# A nanobody against a bacterial peptidyl-prolyl cis-trans isomerase

Target sequence: MPLSESDQPYIKTASGLEYRSLEEGQGEKPEASSTVTVHYMGCFEDGEQFDSSYDRDEPTTFPLSGVIPGWTEGLQLMSSGSKYQFRIPYDLGYGEAGYSGVIPPKATLYFEIELISFK

Starting nanobody: QVQLVESGGGMVQPGGSLRLSCAASGFTFSAYYMSWVRRAPGKGPEWVSTINYGGSRTSYADSVKGRFTISRDNAKNTLYLQMNSLKPEDTALYYCARTLLPSQGPGIDHWGQGTQVTVSS

Predicted starting complex, target first:
């Protein structure tokens, strides 16, 4: 599944995380201690997909305390029902080391995330 | 329920070979990254190898490169580890593990009971 096309520019936060909204939800937003339920896909700068919950036809649940910093910050911008895209610089991803042959060193990661619910 | 059941362990002499299998059920196996992780006596977990859901990307710890081969058969919901040229240092309990991104650390959300590999003369 490729990233959805959008003409919207990314907005950069103080940390360097970049995001843009494709769809806005309503209501409260997660906190750093929250557990989120999402659909997501991730790809590299060249468009190669490295993971997708859509391919599993099943939402995935993550504690925000146990994910990469770009996710921890990014999900807190979203209300339930939102769909955002993120460009995550490697400092907010898997860093200079990457992740065990799955994510290369110094990788910029792109995500499209649909927040279904949180608690 | 997610289930991962490892098999194929045993005792083998140095230089020998073993093939580990992991039978997966309760989830869409072909849509997850899978890993092998091992625990030697008195030590914490050590990552051994990872394979992406399509099998096109594999990665190995330096200690096993050239000796171990990870593979998967998505039609049989089975993960494999072919271990050649085994050394006493490979003695460990070997776990099949399901990997999630964007988790930090090893990213393991489920693993099995493990299968024991013992390499001794």
């Amino acid at each position: 599944m490729p990233l959805s096309e959008s003409d919207q520019p990314y907005i950069k936060t103080a940390s360097g995380l970049e995001y843009r909204s494709l769809e806005e939800g309503q209501g409260e937003k997660p906190e750093a201690s929250s557990t989120v339920t999402v659909h997501y896909m991730g790809c590299f700068e060249d468009g190669e997909q490295f993971d997708s919950s859509y391919d599993r036809d099943e939402p995935t649940t993550f504690p925000l305390s146990g994910v990469i910093p770009g996710w921890t910050e990014g999900l807190q911008l979203m209300s339930s029902g939102s769909k955002y895209q993120f460009r995550i610089p490697y400092d907010l991803g898997y860093g200079e080391a990457g992740y065990s042959g799955v994510i290369p060193p110094k990788a910029t990661l792109y995500f499209e995330i649909e927040l279904i619910s949180f608690k | 329920q997610v289930q991962l059941v490892e098999s194929g362990g045993g005792m083998v002499q140095p230089g020998g070979s073993l093939r580990l299998s992991c039978a997966a059920s309760g989830f869409t196996f072909s849509a997850y990254y899978m890993s092998w992780v091992r625990r030697a006596p008195g030590k914490g977990p050590e990552w051994v190898s990872t394979i992406n859901y399509g099998g096109s990307r594999t990665s190995y710890a330096d200690s096993v490169k050239g000796r171990f081969t990870i593979s998967r058969d998505n039609a049989k919901n089975t993960l494999y580890l072919q271990m050649n040229s085994l050394k006493p240092e490979d003695t460990a309990l070997y776990y099949c593990a399901r990997t999630l991104l964007p988790s930090q650390g090893p990213g393991i959300d489920h693993w099995g009971q493990g299968t024991q590999v013992t390499v001794s003369s």

The target was a bacterial peptidyl-prolyl cis-trans isomerase, or possibly one domain of it. Its site centred on an aromatic pocket formed by Tyr40, Phe62, Trp71 and Phe111. Around this lay the target's Gly66–Ile68 and Tyr99–Ile103 loops, a strand carrying Phe50 and Asp51, and the helical residue Arg56.

The starting nanobody reached into the pocket with CDR3, met target Arg56 with CDR1, and laid CDR2 against target Glu48, Phe50 and Val102. Residues are numbered sequentially along each chain, not by an antibody scheme. All structures and outcomes here are predictions, with no experimental measurements behind them.

## CDR3 and the neighbouring CDR2

The first step put threonine in place of Tyr53, tryptophan in place of Leu100 and tyrosine in place of Ser103, and the variant scored below the starting nanobody. Thr53 gave up the tyrosine's contacts with target Phe50 and Asp51. Trp100 extended to target Arg56, which lost its hydrogen bond to binder Tyr32, while Tyr103 lay against target Phe62 and Pro63. The larger rings may have crowded the rim, but no single substitution could be blamed.

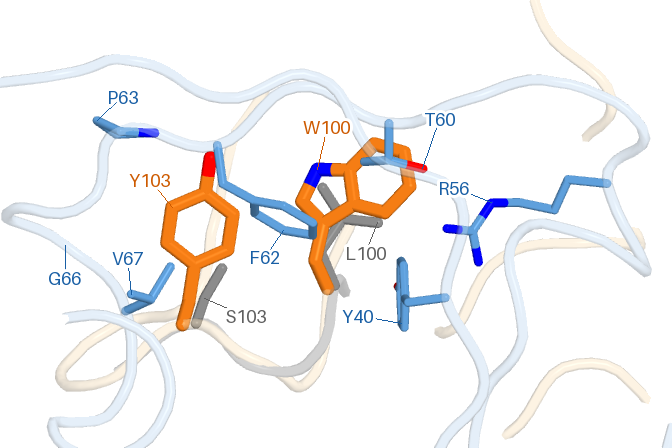
Tyrosine in place of Ser103 and tryptophan in place of Leu100 near target Arg56, Phe62 and Pro63, with old side chains gray, new ones orange and target residues blue. Each close-up shows one of several predicted models, with close polar atoms joined by dashes; some don't hold up in repeat predictions, and the text doesn't count them.

Valine in place of Tyr53, arginine in place of Leu101 and leucine in place of Gly105 were together predicted to weaken binding greatly. No reliable bound arrangement emerged. Binder Leu101 had sat among target Phe50, Asp51, Tyr99 and Ile103, so a charge in these mostly nonpolar surroundings was one plausible cause.

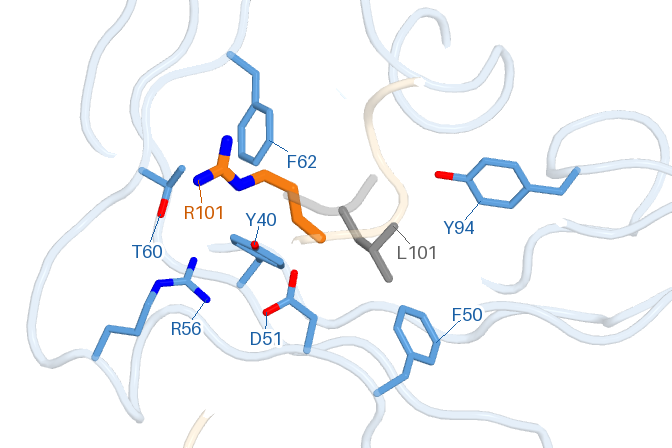
Arginine in place of Leu101, with target Tyr40, Phe50, Asp51 and Phe62.

With glutamine in place of Thr50 and tryptophan in place of Tyr53, the nanobody was predicted to bind more weakly, and the starting design remained the parent sequence. The original residues had touched target Val102, Phe50 and Asp51. Both replacements were larger and may have fitted poorly, although the complex was too uncertain to show their contacts.

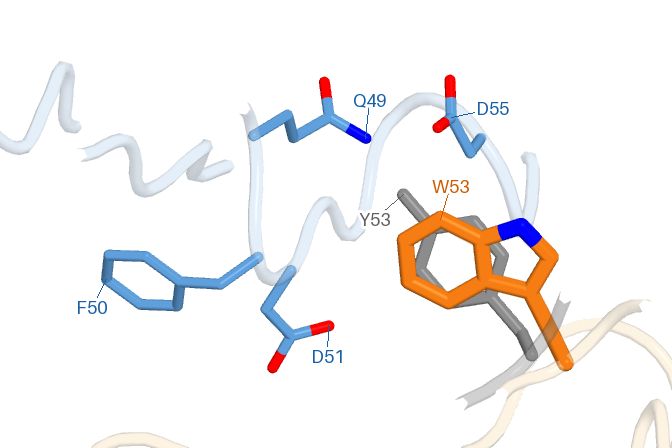
Tryptophan in place of Tyr53, beside target Gln49, Phe50 and Asp51.

## The aromatic pocket and its adjoining loop

Isoleucine in place of Pro102 was predicted to strengthen binding, and it entered the parent sequence. Like proline, it touched target Tyr40, Phe62, Trp71 and Phe111 and formed a main-chain hydrogen bond with Ile68, but it also reached Val67. The branched hydrocarbon probably filled the pocket more completely, outweighing the loss of hydrogen bonds from binder Tyr32 to target Arg56 and from the binder Ser103 backbone to target Tyr94.

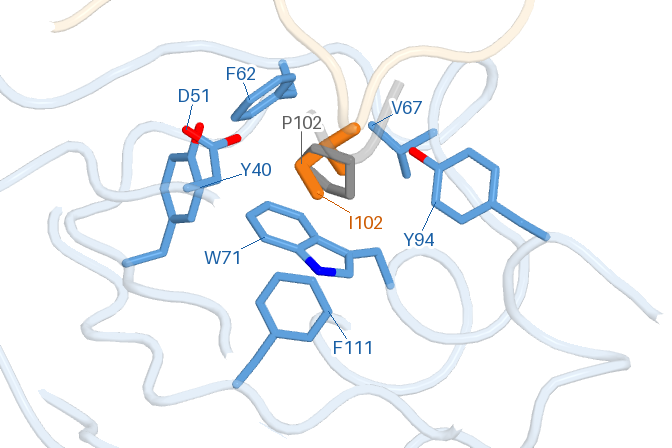
Isoleucine in place of Pro102, among target Tyr40, Phe62, Val67, Trp71 and Phe111.

Leucine in place of Gln104 was predicted to be tolerated, with no clear gain, and was not kept at this step. It lost glutamine's hydrogen bond to the target Val67 backbone, but still lay along target Gly66–Ile68 and kept the main-chain bond to Gly66. The side-chain amide therefore seemed dispensable.

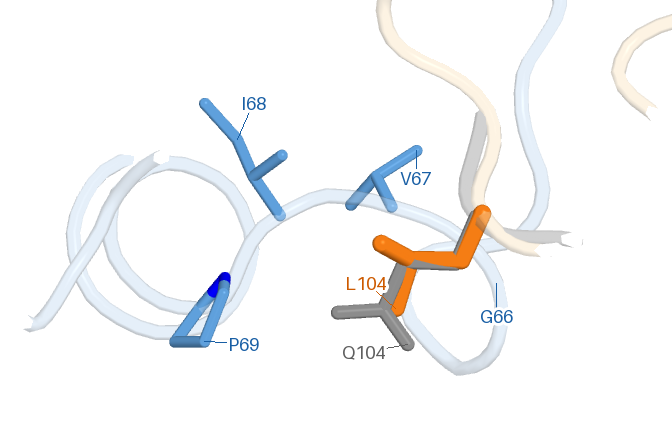
Leucine in place of Gln104, along target Gly66, Val67 and Ile68.

## The rim, from target Arg56 to the Tyr99 loop

Glycine in place of Ala31 scored above the parent sequence and was carried forward. Alanine had rested against target Asp55 and Arg56, whereas glycine hydrogen-bonded to Arg56 through its backbone. Binder Thr28 also gained contact with that arginine, Thr50 met target Tyr99, and Tyr53 bonded to the target Gln49 backbone. Removing the methyl group may have let CDR1 settle closer.

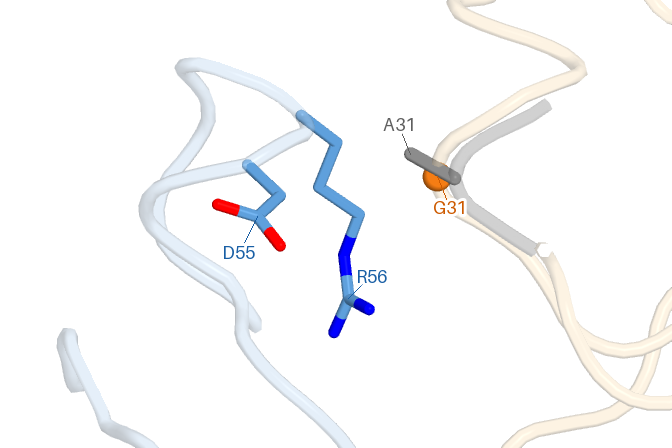
Glycine in place of Ala31, next to target Asp55 and Arg56.

Glycine in place of Ser103 was predicted to impair binding and was dropped. Both residues only grazed the target, so their own contacts explained little. Elsewhere, binder Thr50 lost its hold on target Tyr99 and Arg57 left target Val102, although binder Trp47 and Ile102 gained contacts. Greater CDR3 flexibility was a possible cost.

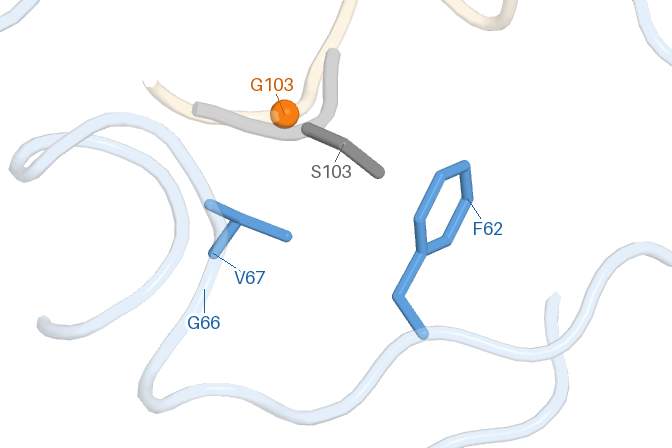
Glycine in place of Ser103, near target Phe62, Gly66 and Val67.

The next step combined arginine in place of Tyr53, glutamine in place of Ser59 and aspartate in place of Ile102. It scored far below the parent sequence, and the nanobody could not be placed with confidence. Burying a carboxylate in the aromatic pocket was the likeliest penalty, since charged groups give up their water at high cost. However, the other substitutions also replaced hydrogen-bond partners of target Gln49 and Ser100.

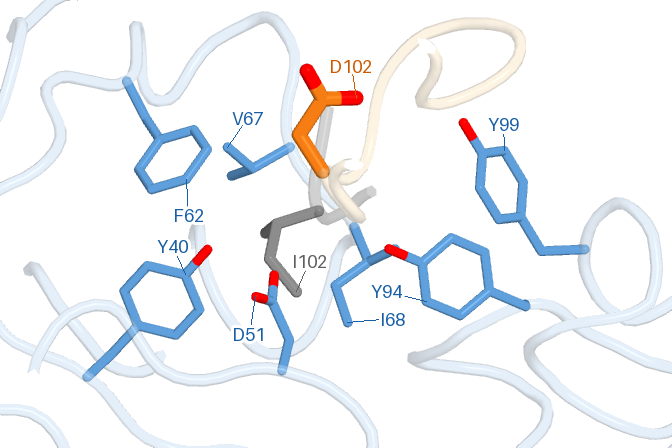
Aspartate in place of Ile102, with target Tyr40, Phe62, Val67 and Ile68.

Aspartate in place of Thr28, paired with tyrosine in place of Leu100, was predicted to be damaging. Despite its complementary charge, Asp28 hardly reached target Arg56, against which threonine had rested. Tyr100 kept leucine's contacts with target Thr60 and Phe62 and extended to Arg56, as tryptophan had. An aromatic ring here may disturb the arginine's fit with CDR1, though neither ring was tested alone.

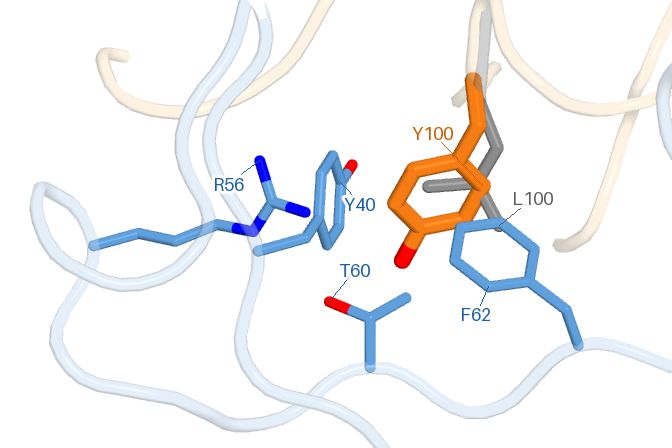
Tyrosine in place of Leu100, beside target Arg56, Thr60 and Phe62.

A variant with tryptophan in place of Tyr32 and histidine in place of Tyr53 scored about level with the parent sequence, which was retained. Trp32 still lay against target Arg56, and His53 kept contact with target Phe50 while losing the hydrogen bonds to Gln49. Either aromatic residue apparently served at binder position 32, and the lost bonds seemed to matter little.

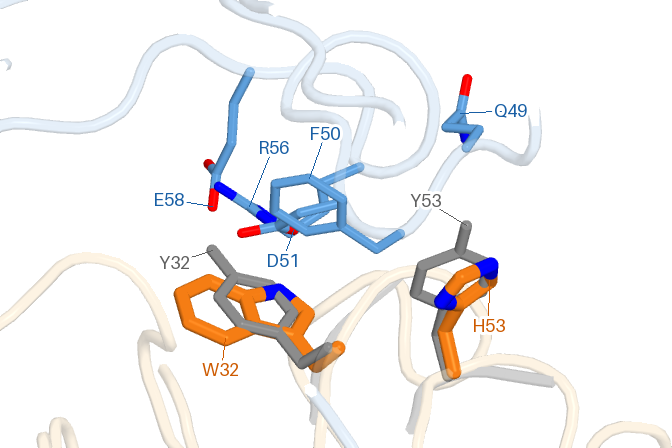
Histidine in place of Tyr53 and tryptophan in place of Tyr32, with target Gln49, Phe50 and Arg56.

Aspartate in place of Ser59 was predicted to weaken binding. Serine's hydrogen bond to the target Ser100 backbone gave way to simple contact, and binder Thr50 lost its interactions with target Tyr99. A hydroxyl can donate a hydrogen bond where a carboxylate cannot, which may explain the preference.

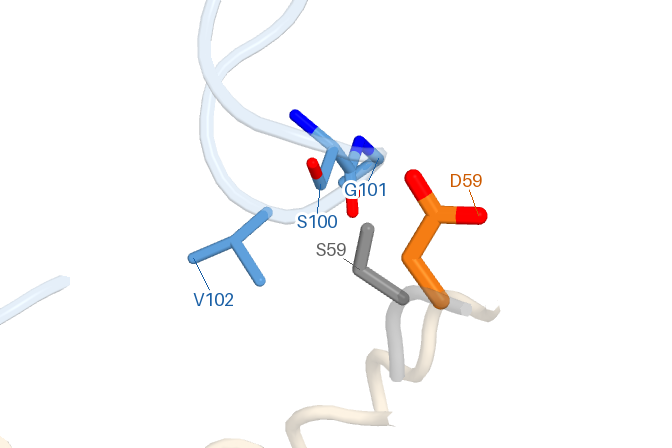
Aspartate in place of Ser59, next to target Ser100, Gly101 and Val102.

## The flanks of the pocket

Methionine in place of Leu101 and leucine in place of Ser103 were jointly predicted to be advantageous, and both joined the parent sequence. Met101 stayed against target Tyr99 and Val102 but lost Phe50 and Ile103. Binder Leu103 settled on target Phe62, which serine had only brushed. That new nonpolar contact was a plausible source of the gain, although the two substitutions were not separated.

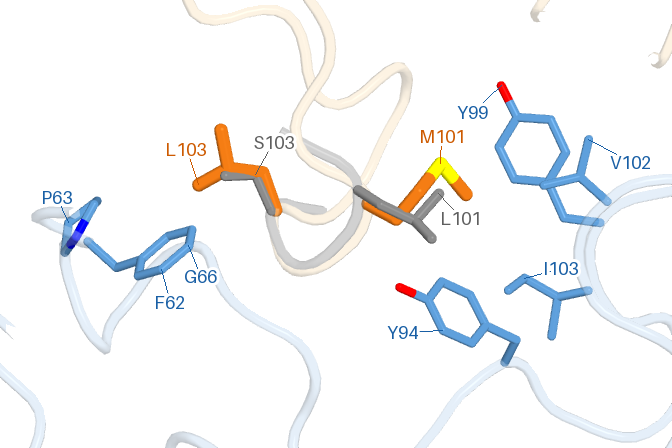
Methionine in place of Leu101 and leucine in place of Ser103, with target Phe62, Tyr99 and Val102.

Proline in place of Tyr53, leucine in place of Met101 and leucine in place of Gln104 gave a nanobody predicted to bind more tightly, and all three were kept. The restored Leu101 regained target Phe50 and Ile103, and Leu104 traded a hydrogen bond to target Val67 for contact with Ile68. Pro53 had no lasting contact, unlike the tyrosine at target Gln49 and Phe50, but binder Tyr33 now touched target Asp51 and Thr50 again rested on target Tyr99. Fuller nonpolar packing may have helped, but the credit belonged to the combination.

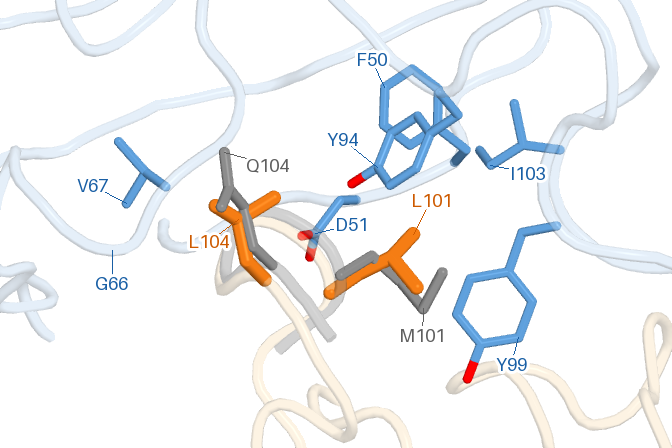
Leucine in place of both Met101 and Gln104, with target Phe50, Gly66, Val67, Tyr99 and Ile103.

## CDR1 and the outer edges

Glutamate in place of Tyr32 was predicted to impair binding severely. Although opposite in charge to target Arg56, it scarcely touched that residue, and binder Thr28 and Gly31 lost their hydrogen bonds to the arginine as well. The ring probably offered a flat surface that held the arginine against CDR1, consistent with the tolerance of tryptophan.

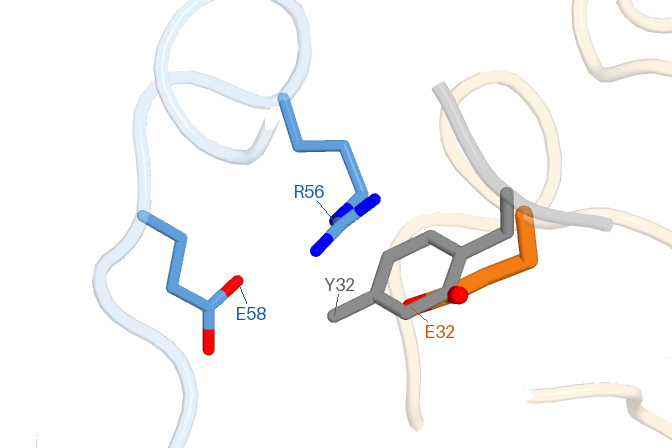
Glutamate in place of Tyr32, near target Arg56 and Glu58.

Arginine in place of Tyr33 with serine in place of Arg57 scored far below the parent sequence. Arg33 kept contact with target Val102, but lost tyrosine's packing against Phe50 and Asp51 and its bond to the Phe50 backbone. Ser57 could not maintain the salt bridge to target Glu48, and binder Thr28 and Gly31 let go of target Arg56. Either substitution, or both, could have driven the decline.

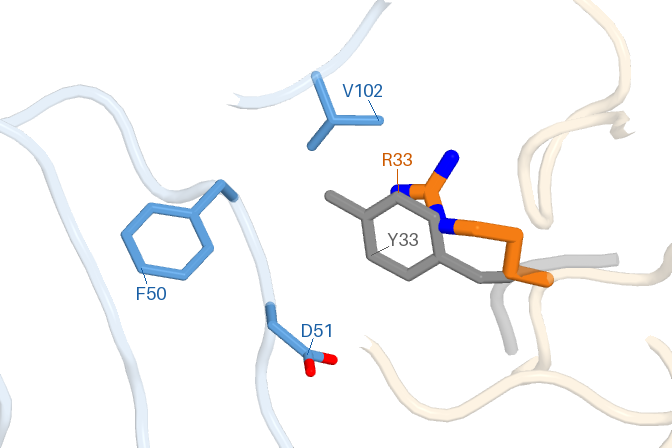
Arginine in place of Tyr33, with target Phe50, Asp51 and Val102.

Asparagine in place of Gly54 and aspartate in place of Gly105 left predicted binding about unchanged and were not adopted. Neither glycine had engaged the target consistently. Asn54 stayed clear too, while Asp105 just skimmed target Gly66, whose packing partner shifted from binder Leu104 to Leu103. Both positions appeared peripheral enough to accept these polar side chains.

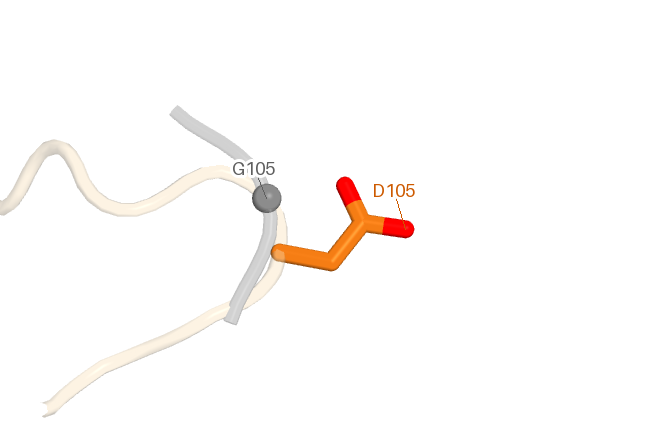
Aspartate in place of Gly105, with no target residue near enough to be drawn.

## The interface as a whole

The best design of the series was: QVQLVESGGGMVQPGGSLRLSCAASGFTFSGYYMSWVRRAPGKGPEWVSTINPGGSRTSYADSVKGRFTISRDNAKNTLYLQMNSLKPEDTALYYCARTLLILLGPGIDHWGQGTQVTVSS

It carried glycine in place of Ala31, proline in place of Tyr53, isoleucine in place of Pro102, and leucine in place of both Ser103 and Gln104. It scored far above the starting nanobody, and its interface was predicted with confidence.

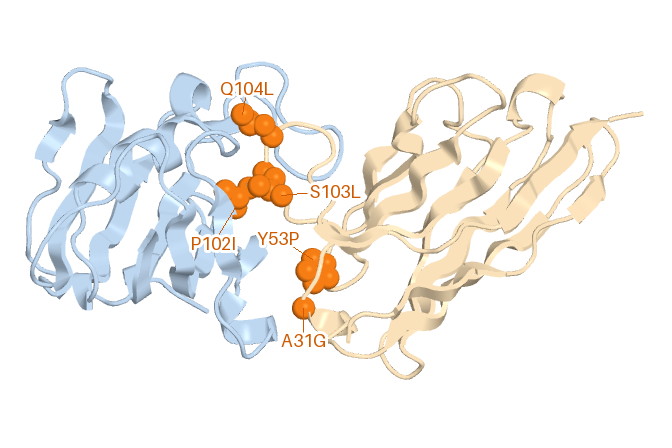
The whole final complex, with the target pale blue, the binder pale orange and side chains that differ from the start as orange spheres.

The predictions favored an aliphatic stretch in CDR3, with Ile102 in the aromatic pocket, Leu100 and Leu103 against target Phe62, and Leu101 between target Phe50 and the Tyr99 loop. Binder position 104 accepted glutamine or leucine, and the backbones at 102 and 104 bonded to the target's Gly66–Ile68 loop.

Around that core, they favored glycine at binder position 31 and an aromatic ring at 32 to engage target Arg56, along with serine at 59 for the target Ser100 backbone. They also supported keeping binder Tyr33 against target Phe50 and binder Arg57 paired with target Glu48, though these were only changed together. Binder position 53 needed no direct contact.

The clearest things to avoid were glutamate at 32, aspartate at 59 and glycine at 103, each predicted to be damaging alone. On the weaker evidence of combined substitutions, the predictions also disfavored aromatic rings at 100 and charged side chains at 101 or 102.